The target was a bacterial acyl-CoA thioesterase.

Target sequence: MLSYIDQAGAVAAKRVTDHTIVTVSMKEVIFKKPVYVADLISFYACVTNIGRTSIRVHVWVEAERSKLPRETVPVTEAEVVFVCVDKDGNSIPVES

Starting minibinder sequence: SIRLRVRVYEKNGQLIAEIKLQWPPNDDEAAERILYRFIRIGFKLAARLMKKGPKDVDEILDGVEDDEELERIIERVLQ

Here is the predicted structure of the unmutated complex.
């Protein structure tokens, strides 16, 4: 699940830059409810802040249960921070 | 049933990517490999849509087998 959260965050982060990005933190990871077989899983990602070299993305995950009544429950919520880097791994401005 | 759905939409001035898929139909290894493939395909499509900027895209992907088919879908949606 953590690798999927990181990937979903990168989807949103890549909108604001063509630079290579690296994950520098994953904060406020909250595992609310489990995922079960046959659930419909939705990954949501949205950029919440753009700093000089960093991009903050909010990722949240919901599951729609396959059994009736079909309820949707929160699964996971996290803040993921990416940093733009050059080919040597040095941080660079998002807009450059 | 939905195998893979990718949406990109705007809410309150923010662009949101949604990747929706069915968690494995059973707990065997084959189902997990199918899930991994769909997640990879869905995230790749979502990344391309987020970058190109269509504001209201809703794609349902069923039976996508390889990257060449995915690239054709991406080209169609971005036109």

All structures and binding changes described here were predicted by computation, and none was observed in an experiment.

## Variant 1: I16→S

The edit I16→S, in the binder's second strand, gave a poorer predicted binder than the starting design, which remained the reference. I16 had rested against target C46 and W60. Serine is too small and polar to cover such a nonpolar patch, which probably explained the loss, although the variant could not be placed reliably on the target.

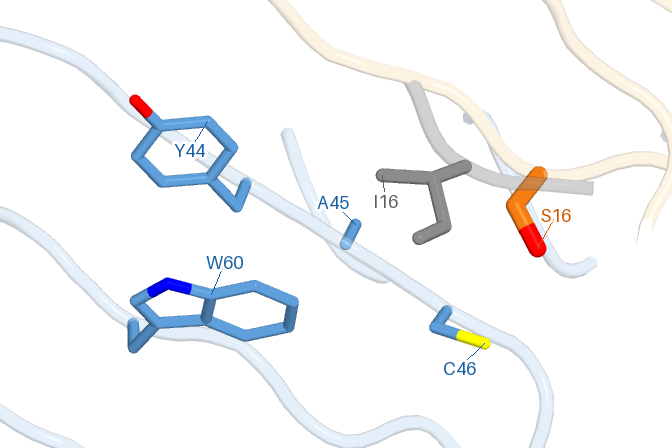
Binder edit I16→S, with the old side chain in gray, the new one in orange, and target Y44, A45, C46 and W60 in blue. The close-ups each come from a single predicted structure, whose polar contacts are dashed; the discussion ignores those that don't recur across predictions.

## Variant 2: Y9→A

Computed binding fell sharply with Y9→A, in the binder's first strand, and the edit was dropped. The tyrosine had only grazed target Y44, and the variant had no dependable bound structure. So light a contact hardly accounted for the loss; the ring may instead have supported the binder's own fold.

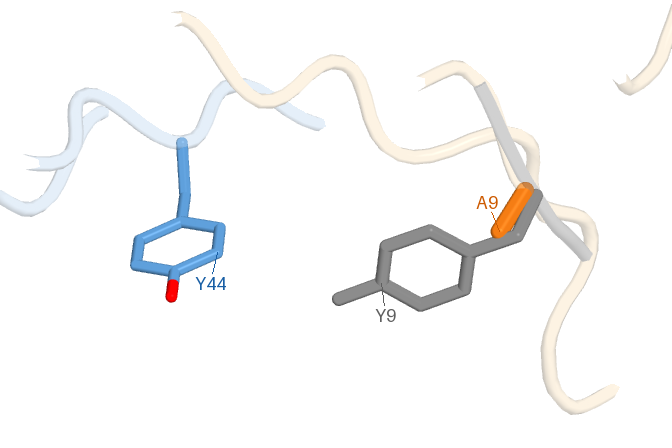
Binder edit Y9→A beside target Y44.

## Variant 3: P25→A

The binder loop edit P25→A left computed binding about the same and was not kept. Proline had brushed target V37, and alanine brushed both V37 and A38. Elsewhere, binder K51 lost its hydrogen bond to the backbone of target T17. Neither that bond nor the rigid proline ring appeared essential.

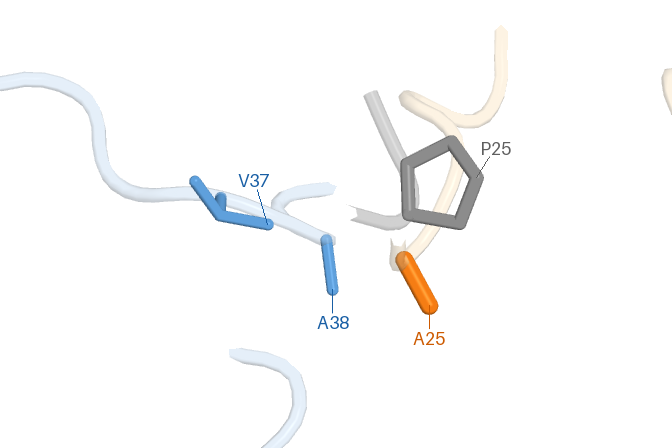
Binder edit P25→A near target V37 and A38.

## Variant 4: L21→I

With L21→I in the second strand, predicted binding was essentially unchanged, so the reference kept its leucine. Both residues formed a backbone hydrogen bond with target I41, the kind of strand pairing that a swap between similar side chains can preserve. Contacts from binder Q22 to target A38 and from binder K51 to target T17 disappeared at no evident cost.

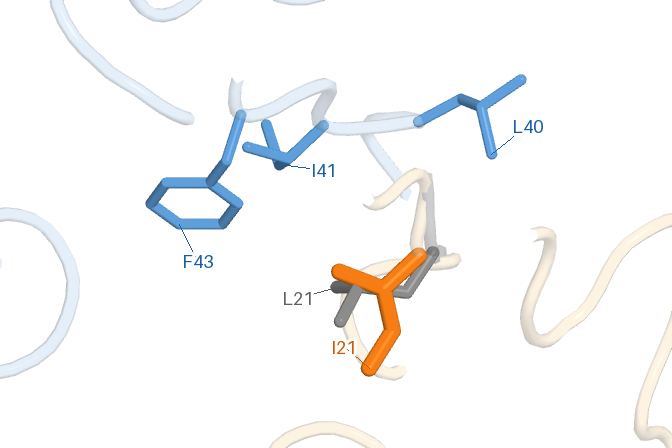
Binder edit L21→I with target L40, I41 and F43.

## Variant 5: I19→F and F43→W

Combining I19→F in the second strand with F43→W in the first helix made a poorer predicted binder, and both edits were discarded. Binder I19 had paired with the backbone of target F43, while the binder's own F43 had nestled among target Y4, Q7, A8, V11 and F43. The larger rings may have overfilled this region, but no reliable complex emerged, and neither edit could be singled out.

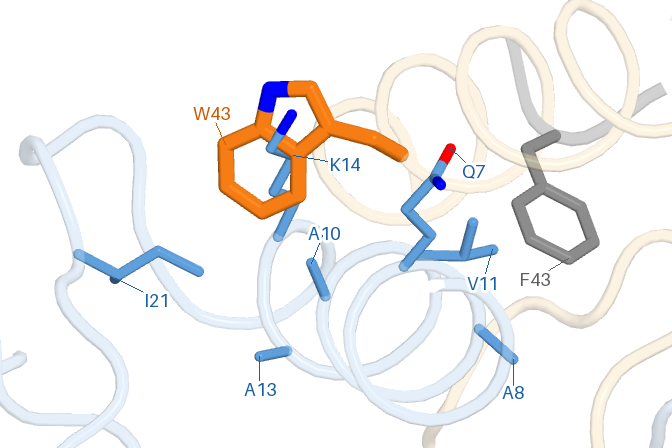
Binder edit F43→W, with the variant laid onto the reference pose, among target Q7, A8, A10, V11, A13, K14 and I21.

## Variant 6: P54→V

Computed binding went up with the loop edit P54→V, and this variant became the reference. Neither proline nor valine made a lasting contact with the target. Elsewhere, binder L15 left target R15, binder M50 lost its backbone hydrogen bond to that arginine, and binder F43 parted from target F43. These losses did not explain the gain, which may have come from releasing proline's constraint on the loop.

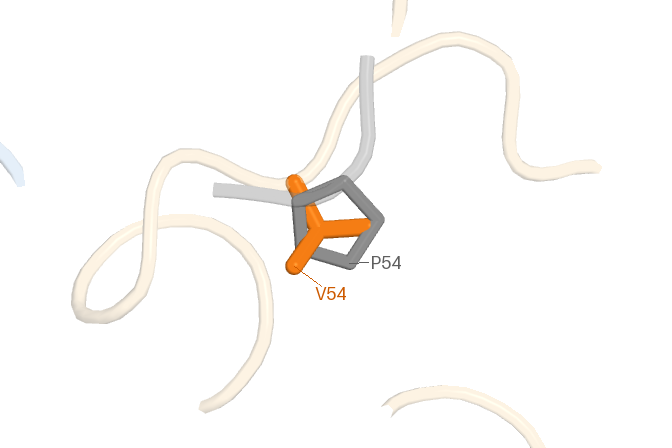
Binder edit P54→V, with no target residue close enough to be drawn.

## Variant 7: E18→I and Y36→D

The variant carrying E18→I in the second strand and Y36→D in the first helix was a far poorer predicted binder and was set aside. Binder E18 had lain against target Y44 and hydrogen-bonded to it, whereas binder Y36 had only skimmed target Y4. An isoleucine side chain cannot form that bond, and aspartate exchanges an aromatic surface for a charge. Either could have mattered, and the modelled complex was too uncertain to tell.

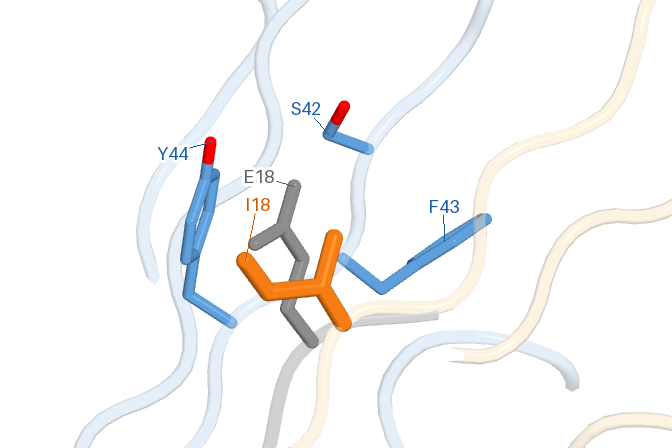
Binder edit E18→I facing target S42, F43 and Y44.

## Variant 8: A46→I

The first-helix edit A46→I sent computed binding steeply down and was rejected. The alanine methyl group had sat directly against target V11. No trustworthy placement was found for the variant, but a plausible reading was that the helix lay too close to the target here to accommodate a larger, branched side chain.

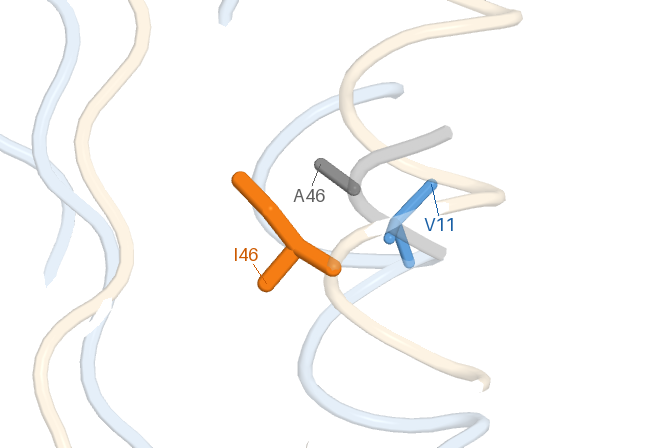
Binder edit A46→I beside target V11.

## Variant 9: A17→E and I39→L

Together, A17→E in the second strand and I39→L in the first helix produced a much poorer predicted binder, and the reference stood. Binder A17 had paired with the backbone of target A45, and binder I39 had leaned on target Y4 and F43. The variant's position on the target was unresolved. Burying a glutamate at the seam between paired strands could have been costly, though its effect was not separated from that of the leucine.

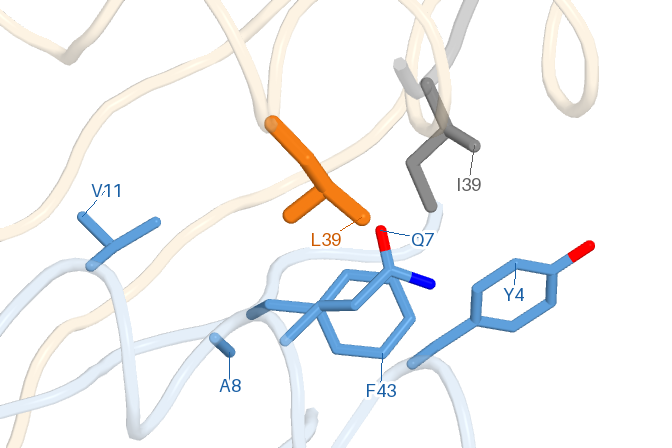
Binder edit I39→L, with the variant laid onto the reference pose, near target Y4, Q7, A8, V11 and F43.

## Variant 10: A47→D

Computed binding went down with A47→D in the first helix, so alanine was retained. Like its neighbour A46, binder A47 had touched target V11. A carboxylate pressed against valine would give up water without gaining a polar partner. That was a likely cause of the decline, although the variant yielded no dependable structure to support it.

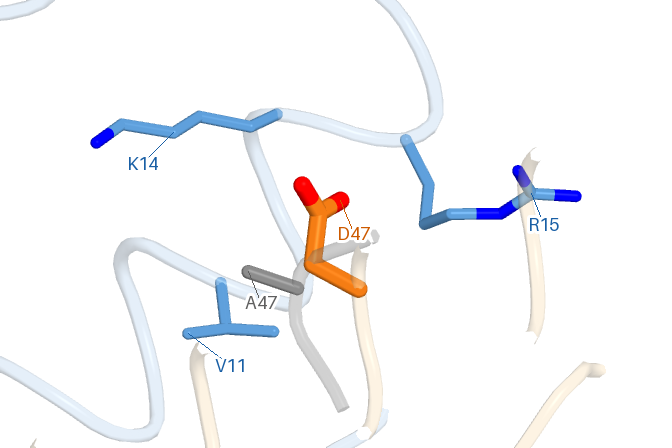
Binder edit A47→D with target V11, K14 and R15.

## Variant 11: A17→W

The second-strand edit A17→W made a far poorer predicted binder and was not carried forward. Alanine had shared a backbone hydrogen bond with target A45, whereas the tryptophan variant had no well-defined binding mode. Strand pairing holds two chains close together, and the bulky indole probably found no room between them.

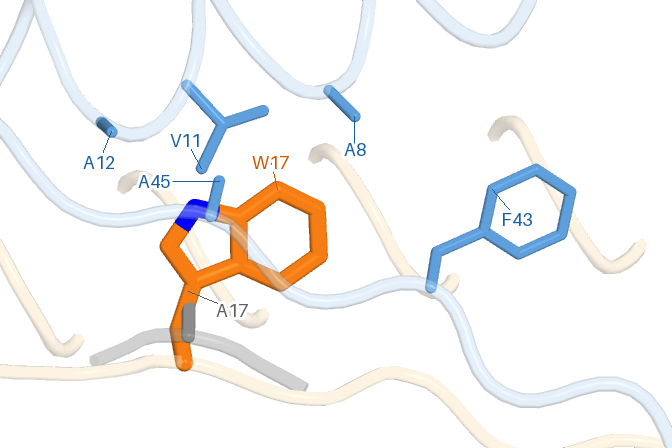
Binder edit A17→W among target A8, V11, A12, F43 and A45.

## Variant 12: I16→K and I19→F

When I16→K and I19→F were combined in the second strand, computed binding dropped heavily, and neither was kept. Binder I16 had covered target C46 and W60, and binder I19 had paired with target F43; the new contacts could not be assigned with confidence. Lysine, like serine earlier, brought a polar group to a nonpolar patch. However, I19→F had now appeared in two unfavorable pairs, so it too may have contributed.

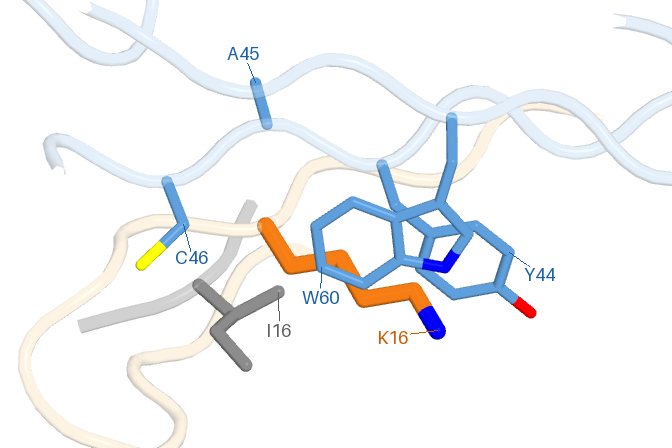
Binder edit I16→K, with the variant laid onto the reference pose, beside target Y44, A45, C46 and W60.

## Variant 13: A17→I

A17→I lowered computed binding, and the second strand kept its alanine. Isoleucine preserved the backbone bond to target A45 and also reached target V11 and A12. Binder L15 and W23 gained contacts with target R15 and V37, respectively. In exchange, binder I16 lost target W60, binder W23 lost target Y4, and binder A46 lost target V11. The added bulk seemed to disturb packing elsewhere, in keeping with the declines in the glutamate and tryptophan variants.

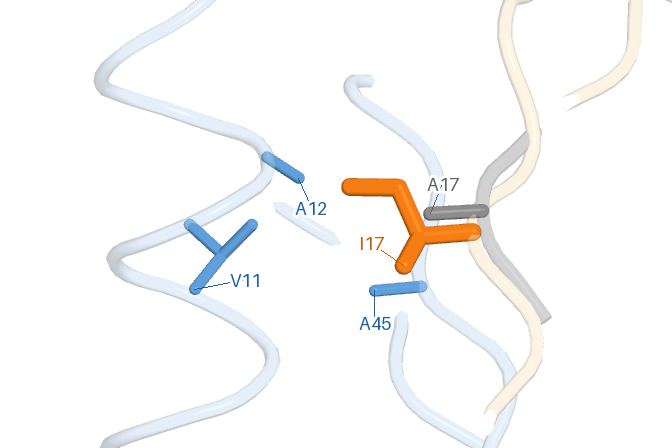
Binder edit A17→I with target V11, A12 and A45.

## Variant 14: I39→L and E69→D

Pairing I39→L in the first helix with E69→D in the second gave a poorer predicted binder, which was discarded. Leucine met target Y4 and F43 just as isoleucine had, and binder position 69 had no persistent target contact with either acid. Binder L15 regained target R15. The contacts offered no explanation for the decline, and either edit could have been responsible.

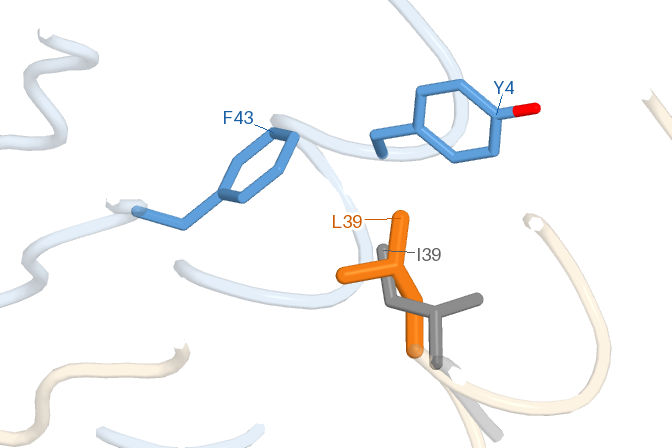
Binder edit I39→L against target Y4 and F43.

## Variant 15: Q22→R and W23→L

The adjacent edits Q22→R and W23→L, at the end of the second strand, made a better predicted binder, and both entered the reference. Glutamine had rested on target A38. Arginine kept that contact, hydrogen-bonded to the A38 backbone and extended along target L40, although it also approached the like charge of target R70.

Tryptophan had spread across target M1, Y4, V35, D39 and I41. The smaller leucine lay against target A38 and I41, and its backbone paired with A38 as well as D39. Elsewhere, binder L35 and F43 met target F43, and binder Y36 hydrogen-bonded to target Q7. The bond from binder E18 to target Y44 was lost, as were the contacts of binder I39 with target Y4 and binder F43 with target Q7. Better hydrogen bonding at the strand's end may have outweighed the lost aromatic surface, but neither edit could be credited alone.

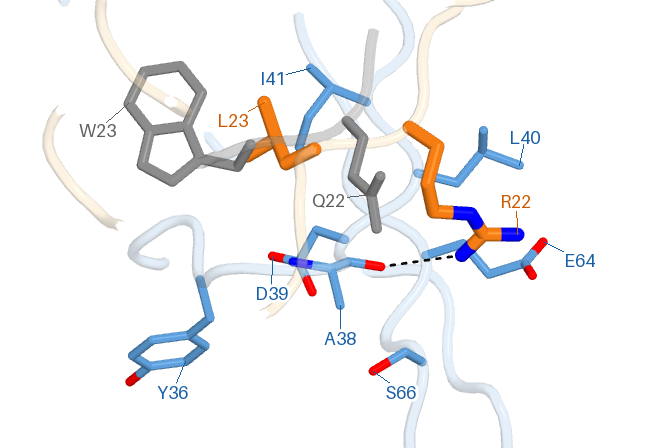
Binder edits Q22→R and W23→L with target Y36, A38, D39, L40, I41, E64 and S66.

## Variant 16: K51→S

With K51→S in the first helix, computed binding rose sharply, and the variant became the reference. Lysine had lain along target R15 and formed a salt bridge with target D18; serine made a hydrogen bond to D18 instead. Binder L15, I39 and F43 regained target R15, Y4 and Q7, respectively, and binder R22 was no longer close to target R70. Binder Q14 left target C46, and binder E32 lost a backbone hydrogen bond to target Y4.

An exposed salt bridge often contributes little, because water competes for both charges. Serine may have satisfied the aspartate while removing a long, positive side chain from beside target R15.

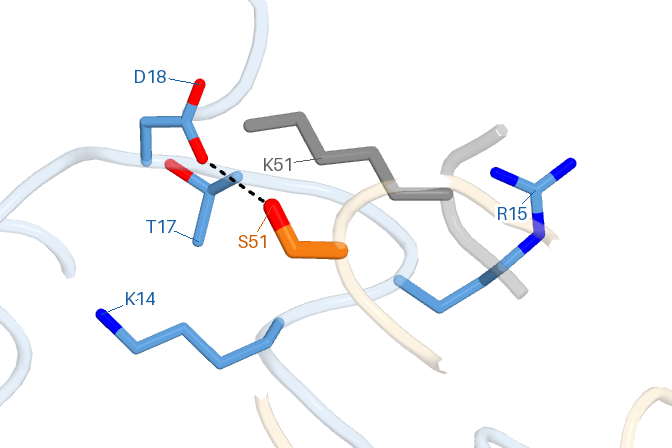
Binder edit K51→S near target K14, R15, T17 and D18.

## Variant 17: I19→V

The second-strand edit I19→V yielded a much poorer predicted binder and was dropped. Valine retained the backbone bond to target F43. Binder Q14 gained target C46 and binder L35 gained target Y4 and F43, but binder K20 lost its hydrogen bond to target S42, while binder L23 and I39 lost their packing against target A38 and Y4, respectively. Removing a single carbon may have loosened a close fit. Since both phenylalanine-containing variants had also declined, the site appeared to suit isoleucine's size.

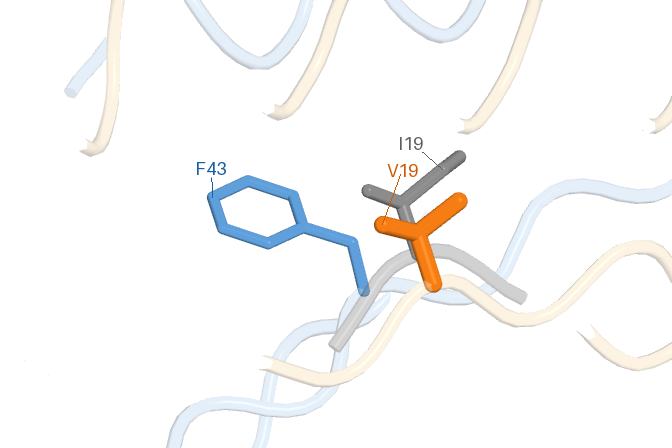
Binder edit I19→V beside target F43.

## Variant 18: Y36→D

Made alone, the first-helix edit Y36→D drove computed binding far down, leaving the reference unchanged. Tyrosine had held no stable target contact in this reference, whereas aspartate touched target Y4 and hydrogen-bonded to it. Binder I39 also gained target F43, and binder A47 gained target V11. These additions did not explain the loss. Aspartate is a poor helix former and may have weakened the binder's own structure, both here and when combined with E18→I.

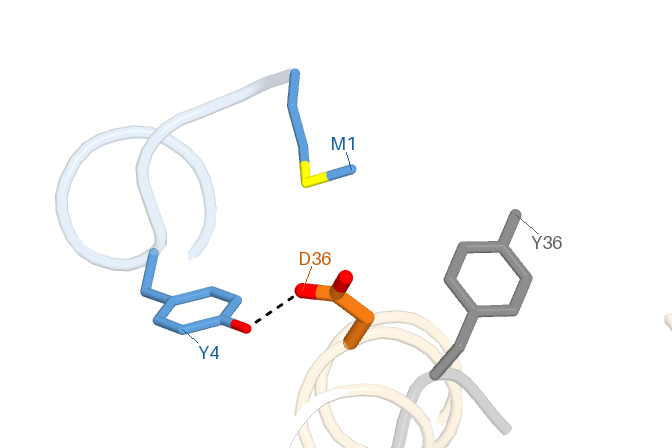
Binder edit Y36→D near target M1 and Y4.

## The final design

The best design was variant 16, which carried Q22→R, W23→L, K51→S and P54→V. It was a far better predicted binder than the starting design, and its interface was modelled with confidence.

Final sequence: SIRLRVRVYEKNGQLIAEIKLRLPPNDDEAAERILYRFIRIGFKLAARLMSKGVKDVDEILDGVEDDEELERIIERVLQ

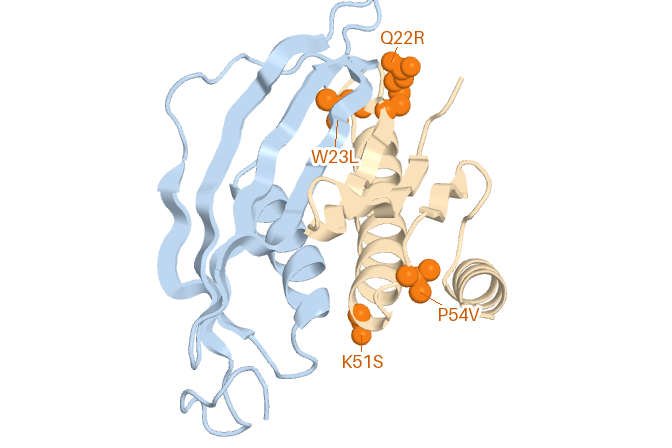
The final complex, with the target in pale blue, the binder in pale orange, and the side chains that differ from the start as orange spheres.

## What the predictions favored

The predictions favored a binder strand paired along the target's sheet, with binder positions 17, 19, 21 and 23 bonded through the backbone to target A45, F43, I41 and A38/D39. Alanine suited position 17, isoleucine suited 19, and either leucine or isoleucine served at 21. A nonpolar I16 covered target W60, while R22 and L23 were favored as a pair around target A38.

The binder's first helix supplied the other main surface. Its I39 met target Y4, and its F43 and M50 lay along the target helix around V11. Alanines were preferred at binder positions 46 and 47, and a small, neutral hydrogen-bond donor was preferred to lysine at 51, opposite target D18.

Changes to avoid, as judged by computed binding, were added bulk at binder positions 17 and 46, a shorter side chain at 19, a polar one at 16 and an acid at 47. Residues with little or no target contact also mattered: the predictions favored valine over proline at binder position 54, and keeping the tyrosines at 9 and 36.